# Varying a minibinder against Heyndrickxia DinB

The target was the damage-inducible protein DinB from Heyndrickxia.

Target sequence: MYHNIDEFILEWKAESAATSRLLDVLTDESLQQSILPEYRTLGQIAWHLVWVIGSLSSDELQFKKPDGEERAPSSAKKIADEYKKVSQALVDAVETQWKDVDLQSSQEVNGEEWSKAKSLHLLVQHEVHHRGQLTVLMRQAGLRPPGIYGPTFDDWKDKGQTPYI

Starting binder sequence: SSAAEDAKLVAEAKAEIRKMTSTQIRKLAKAIKASGSDSPGIKEIYRFAKKYYFVDLFRNDGMTDEQQLKAKQQ

The two are predicted to dock like this:
Amino acid sequence: MYHNIDEFILEWKAESAATSRLLDVLTDESLQQSILPEYRTLGQIAWHLVWVIGSLSSDELQFKKPDGEERAPSSAKKIADEYKKVSQALVDAVETQWKDVDLQSSQEVNGEEWSKAKSLHLLVQHEVHHRGQLTVLMRQAGLRPPGIYGPTFDDWKDKGQTPYI
Amino acid sequence: SSAAEDAKLVAEAKAEIRKMTSTQIRKLAKAIKASGSDSPGIKEIYRFAKKYYFVDLFRNDGMTDEQQLKAKQQ
């Protein structure tokens, strides 16, 4: 887990930039995509990422929450714009309001120890988890998601090369 | 009220929060914030509710309020 603020800031900036590039590809029509009618849609999962970041806003870490409600908006642009705003607001708040020593400060929640470092770690893991779901749903919706941790199949194909598997 | 009575009331409030859905917890935290209370006990309940709501977003991911209530009755 994180031992200093700069470790989180460095990782979050890279991960949130990748997520933001993904969200910028969404269209209003694509937001309805799901694997089955009763399952969460692309738009619901994307907005869930925005909402979870905002849920860290508290007396101990004050920043502006996403504009809107917990229910996902119908605008892809709204989702992408709010993600950029809240992800930057989180970075700015952590950088100015927390110190390295605060990261190991913990509170018991339902029999579990929850440090600030643990909360930030799970935020990143949760986002990476759902981001994997987003890329699959985006493909099913006919979108072309950008590369995250390397070139995509489409990137290799555009270069006239055989993609690795 | 005594310090022991306040601690008991805080513990009881936390126990009730553990039985609530994510929606109920969010509404409770919003109501406490809007009250503007400076009571140390109320502030502790508020901080617990906010933290518990955040944890619930991971544990109850994708669950409806009905599913959450059912799971928490176990």

All structures and binding changes here were computed rather than measured, and reflect how a structure prediction model rated each variant's interface.

## 1. K51L

With K51L, in the binder's third helix, the modelled interface improved over the start. The lysine had rested against target V109 and hydrogen-bonded to S119. Leucine gave up that bond but nestled among target Q107, V109 and W114, suggesting that nonpolar packing was worth more here than the polar contact. This design became the template, the base for further mutations.

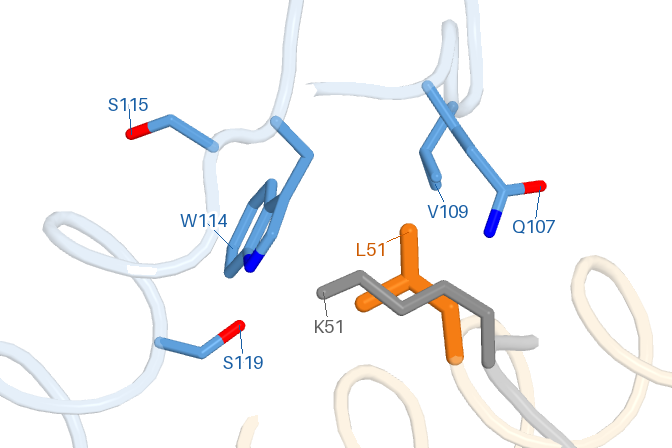
K51L near target Q107, V109, W114 and S119, with the old side chain gray, the new one orange and target residues blue. The close-ups each come from a single predicted structure, whose polar contacts are dashed; only those that persist from model to model count as bonds in the text.

## 2. R26K

R26K, in the second helix, scored far below the template and was dropped. The arginine had formed a salt bridge with target E70 in the starting design, but only grazed W51 and E70 in the template. Although lysine kept the charge, the binder could no longer be placed with confidence. Arginine's longer reach may have mattered, but such light contacts did not explain so large a loss.

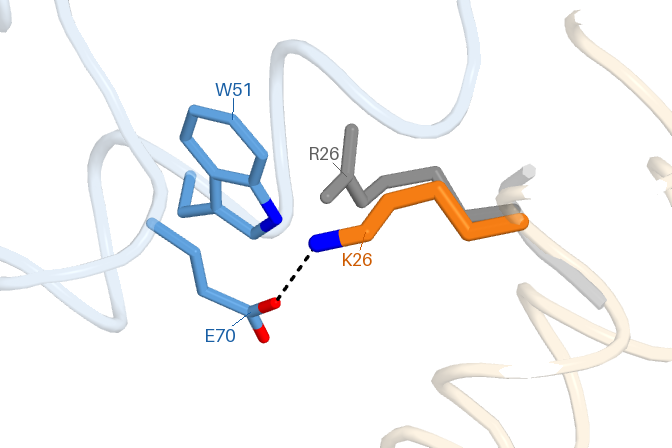
R26K beside target W51 and E70.

## 3. F48Y

The modelled interaction got stronger with F48Y, in the third helix. Both rings merely brushed target Q107 and E108. Elsewhere, binder Y52 gained a hydrogen bond to target N110, while binder R47 lost a backbone hydrogen bond to target Q107. The benefit may have been indirect, as the local contacts offered no clear reason. F48Y joined K51L in the template.

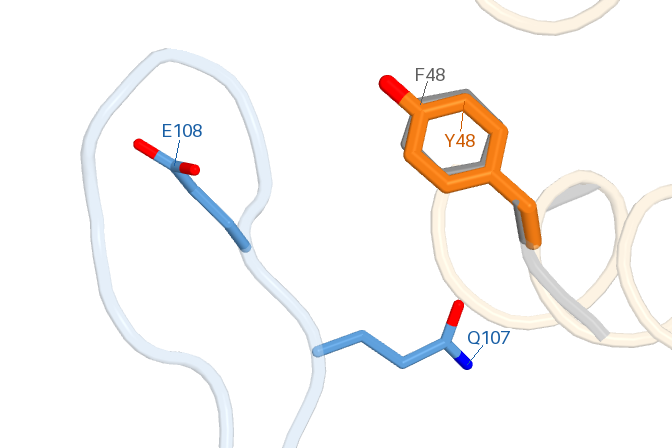
F48Y alongside target Q107 and E108.

## 4. R59N

R59N, near the end of the third helix, made the modelled interface deteriorate sharply. Arginine had formed a salt bridge with target E112, whereas the shorter, neutral asparagine found no lasting partner. Binder F54 picked up a contact with target V52, and binder R47 lost one with target D59. The missing charge pair was the likeliest cause, and the template kept R59.

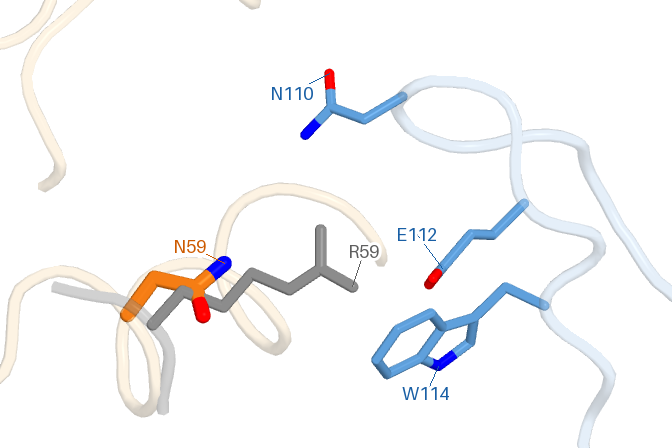
R59N with target N110, E112 and W114.

## 5. F58Y

The design carrying F58Y, in the third helix, scored far below the template. Phenylalanine had sat against target V52, L122 and H126, a largely nonpolar patch, and with tyrosine no reliable binding arrangement emerged. The added hydroxyl may have crowded the site or been buried without a hydrogen-bonding partner. The mutation was set aside.

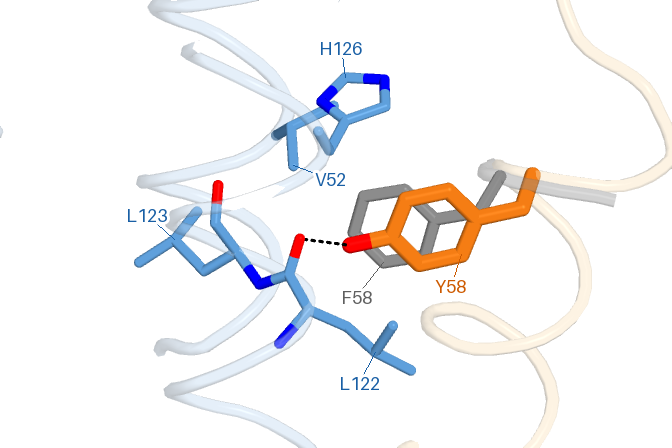
F58Y among target V52, L122, L123 and H126.

## 6. Y52N

Y52N, also in the third helix, left the modelled interface about unchanged. Tyrosine had lain across target V109 and N110 and hydrogen-bonded to the latter, while asparagine only skimmed V109. Those contacts apparently contributed less than their appearance suggested. With nothing gained, Y52 stayed in the template.

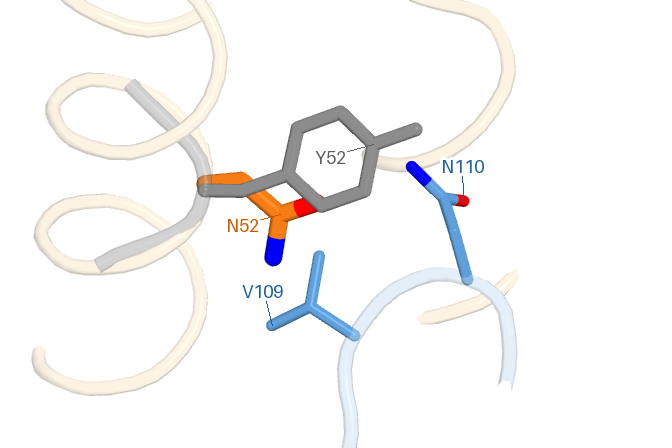
Y52N next to target V109 and N110.

## 7. D61H

D61H, in the loop after the third helix, scored about level with the template. Aspartate had made a salt bridge with target R40 and hydrogen bonds to H48 and H130. Histidine instead leaned on R40 and H48 and hydrogen-bonded to both.

Binder R47, F54 and L57 also gained contacts, while binder K50 and Y52 lost some. These exchanges may have roughly cancelled, so a negative charge did not seem essential here. D61 was retained.

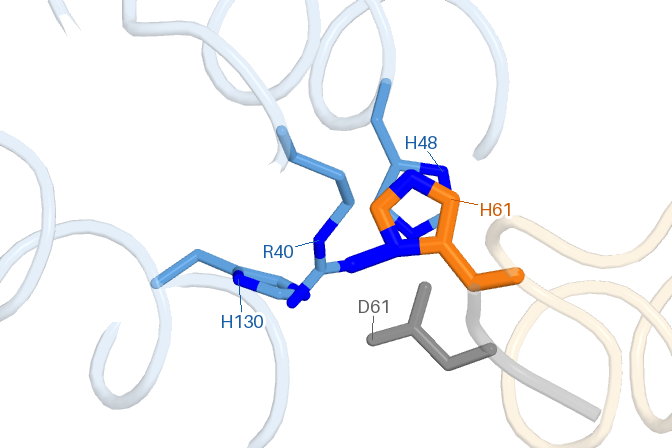
D61H with target R40, H48 and H130.

## 8. R59E

With R59E, the modelled interaction got much weaker. The mutation replaced the positive partner of target E112 with another negative charge, and the binder's placement became uncertain. A salt bridge had plausibly turned into a repulsion, although the asparagine variant had already shown that removing arginine was costly without any charge reversal. The template stayed as it was.

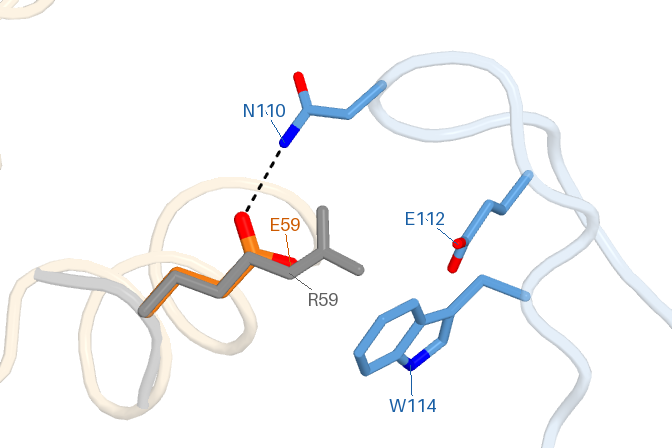
R59E near target N110, E112 and W114.

## 9. L51H

The modelled interface deteriorated greatly with L51H. Histidine touched the same target residues as leucine: Q107, V109 and W114. Meanwhile, binder Y53 gained a hydrogen bond to target E70, and binder K50 lost one to the backbone of target S55.

Having the same neighbours does not make two side chains equivalent. A flat, polar ring probably suited the valine and tryptophan surface less well than leucine's branched hydrocarbon did. L51 was kept.

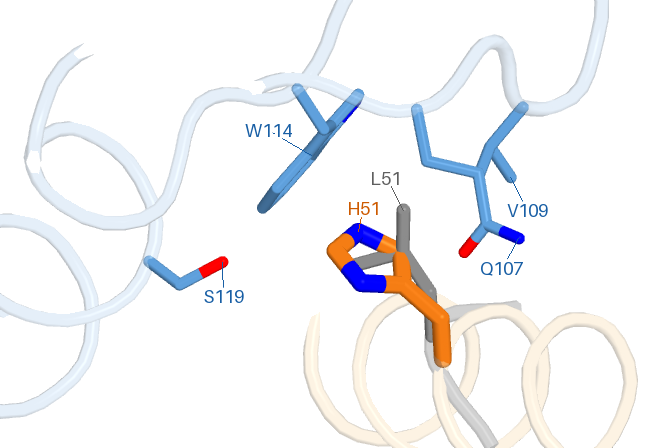
L51H among target Q107, V109, W114 and S119.

## 10. G62E

G62E, in the loop following the third helix, scored below the template and was not adopted. Glycine had scarcely reached target R40, whereas glutamate formed a salt bridge with it, so the contacts alone did not explain the decline. The loop may have needed glycine's backbone freedom, or the new acid may have sat poorly beside binder D61.

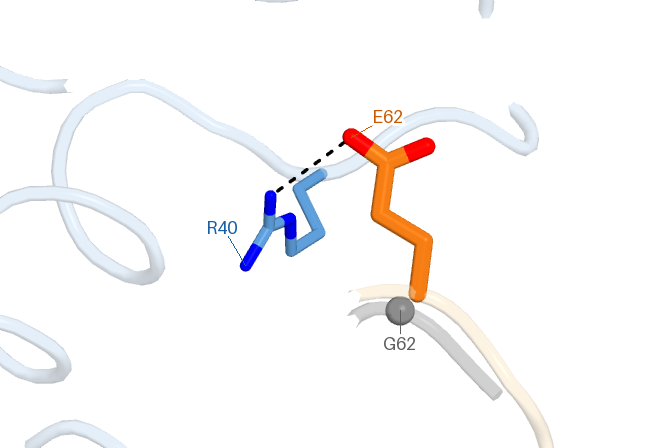
G62E beside target R40.

## 11. F58Q

F58Q made the modelled interaction far weaker. In place of phenylalanine's fit against target V52, L122 and H126, the prediction gave no dependable position for the binder. Glutamine and tyrosine differ in size and shape, but both bring a polar group, which pointed to polarity as their shared drawback on this patch. The design was discarded.

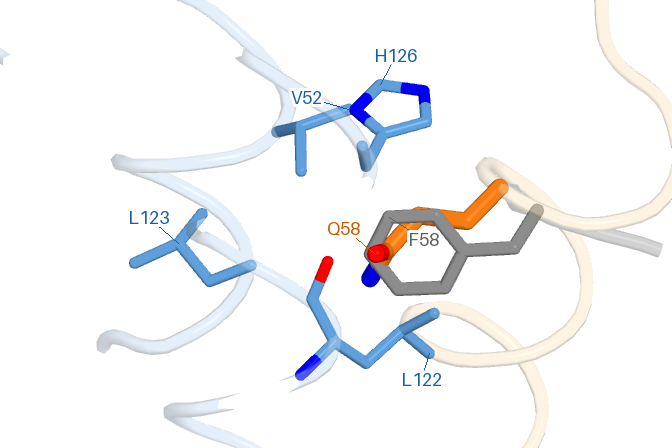
F58Q with target V52, L122, L123 and H126.

## 12. Y46Q

Y46Q, in the third helix, scored far below the template. The tyrosine had lain against the target loop at S58 and D59, and with glutamine the complex could not be modelled confidently. A broad, rigid ring probably covered this loop in a way that a slimmer, flexible amide could not. Y46 remained in place.

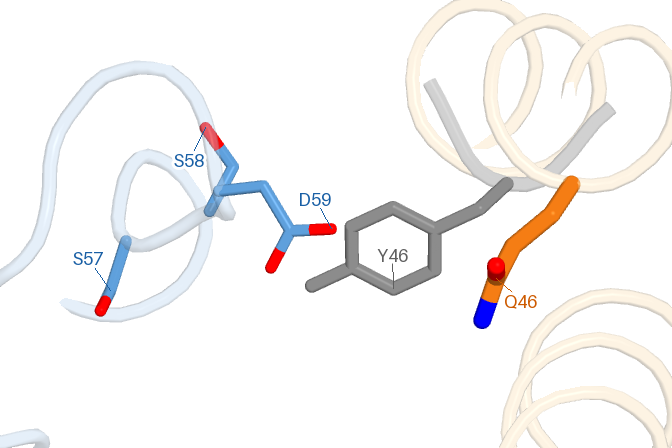
Y46Q alongside target S57, S58 and D59.

## 13. R59F

R59F brought a steep deterioration in the modelled interface and was left out. Phenylalanine could not reproduce the salt bridge to target E112, and no trustworthy arrangement of the complex was found. Neutral polar, acidic and aromatic replacements had now all fared badly, supporting the inference that this position needed a long, positively charged side chain.

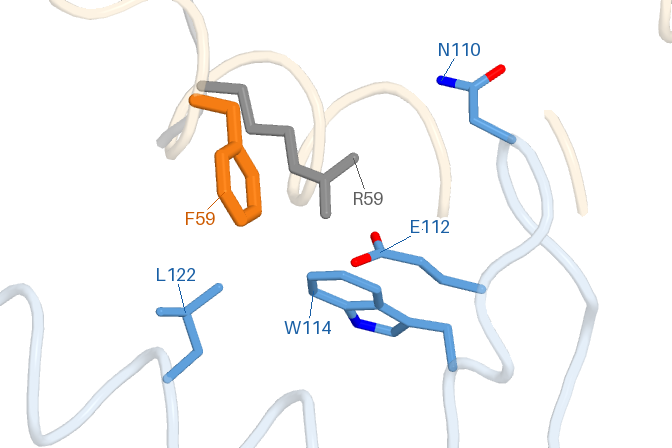
R59F, laid onto the template's pose, with target N110, E112, W114 and L122.

## 14. K30D

K30D, in the second helix, scored above the template. The lysine had made no consistent contact with the target, but aspartate formed a salt bridge with target K65. Binder R47 also regained its backbone hydrogen bond to target Q107. Reversing the charge probably helped by giving a nearby positive group a complementary partner. K30D was carried forward with F48Y/K51L.

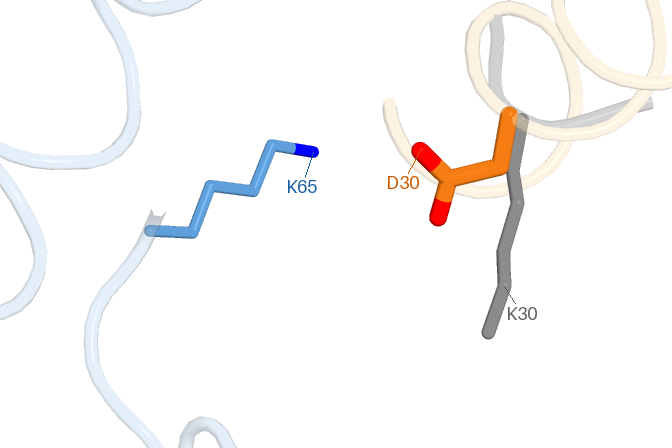
K30D next to target K65.

## 15. Y52Q

The modelled interaction held roughly steady with Y52Q. Glutamine only lightly touched target V109 and N110, giving up tyrosine's closer packing and its hydrogen bond to N110. As with asparagine, the loss made little difference, suggesting a tolerant position. The template again kept Y52.

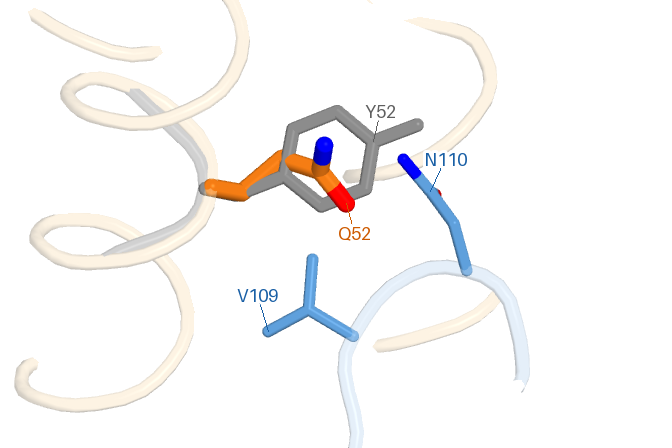
Y52Q near target V109 and N110.

## 16. F58L

With F58L, the modelled interface improved. Leucine kept phenylalanine's contacts with target L122 and H126 and exchanged V52 for W114. Binder F54 now reached target V52 and L123, and binder R47 gained a salt bridge with target E60.

Unlike tyrosine and glutamine, leucine kept the position fully nonpolar, and its smaller size may have let the neighbouring F54 settle more closely. The mutation was kept.

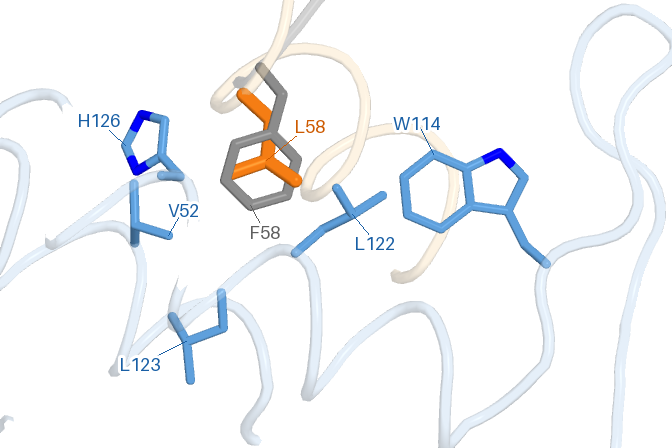
F58L among target V52, W114, L122, L123 and H126.

## The final design

The best design combined K30D/F48Y/K51L/F58L. It scored far above the start, and its interface was predicted with confidence.

Final binder sequence: SSAAEDAKLVAEAKAEIRKMTSTQIRKLADAIKASGSDSPGIKEIYRYAKLYYFVDLLRNDGMTDEQQLKAKQQ

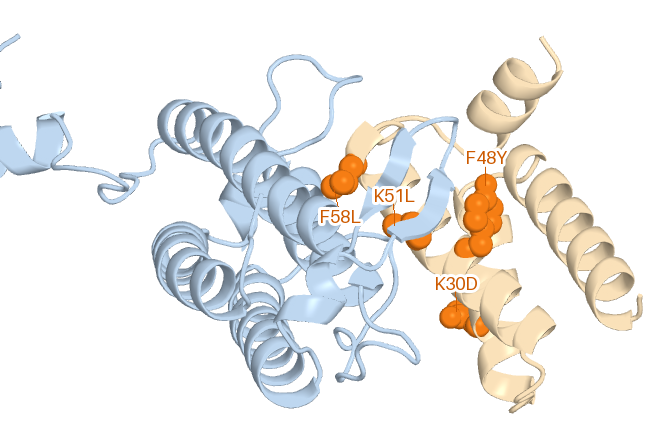
The final complex, with the target pale blue, the binder pale orange and the side chains that differ from the start as orange spheres.

## What this target wants from a binder

The predictions favored a nonpolar face on the binder's third helix, with L51 against target V109 and W114, and L58 against target W114, L122 and H126. Binder F54, V55 and L57 completed that face, though they were never varied. Tyrosine was preferred to glutamine at binder position 46 and, for less clear reasons, to phenylalanine at 48.

Around this core, the predictions favored complementary charges: binder R59 with target E112, binder D30 with target K65, and binder R26 with target E70. Binder position 52 tolerated either amide side chain, and 61 accepted histidine.

The binder changes they disfavored were polar side chains at 51 or 58, loss of arginine at 59, even a conservative switch to lysine at 26, and glutamate in place of G62, despite the salt bridge it added.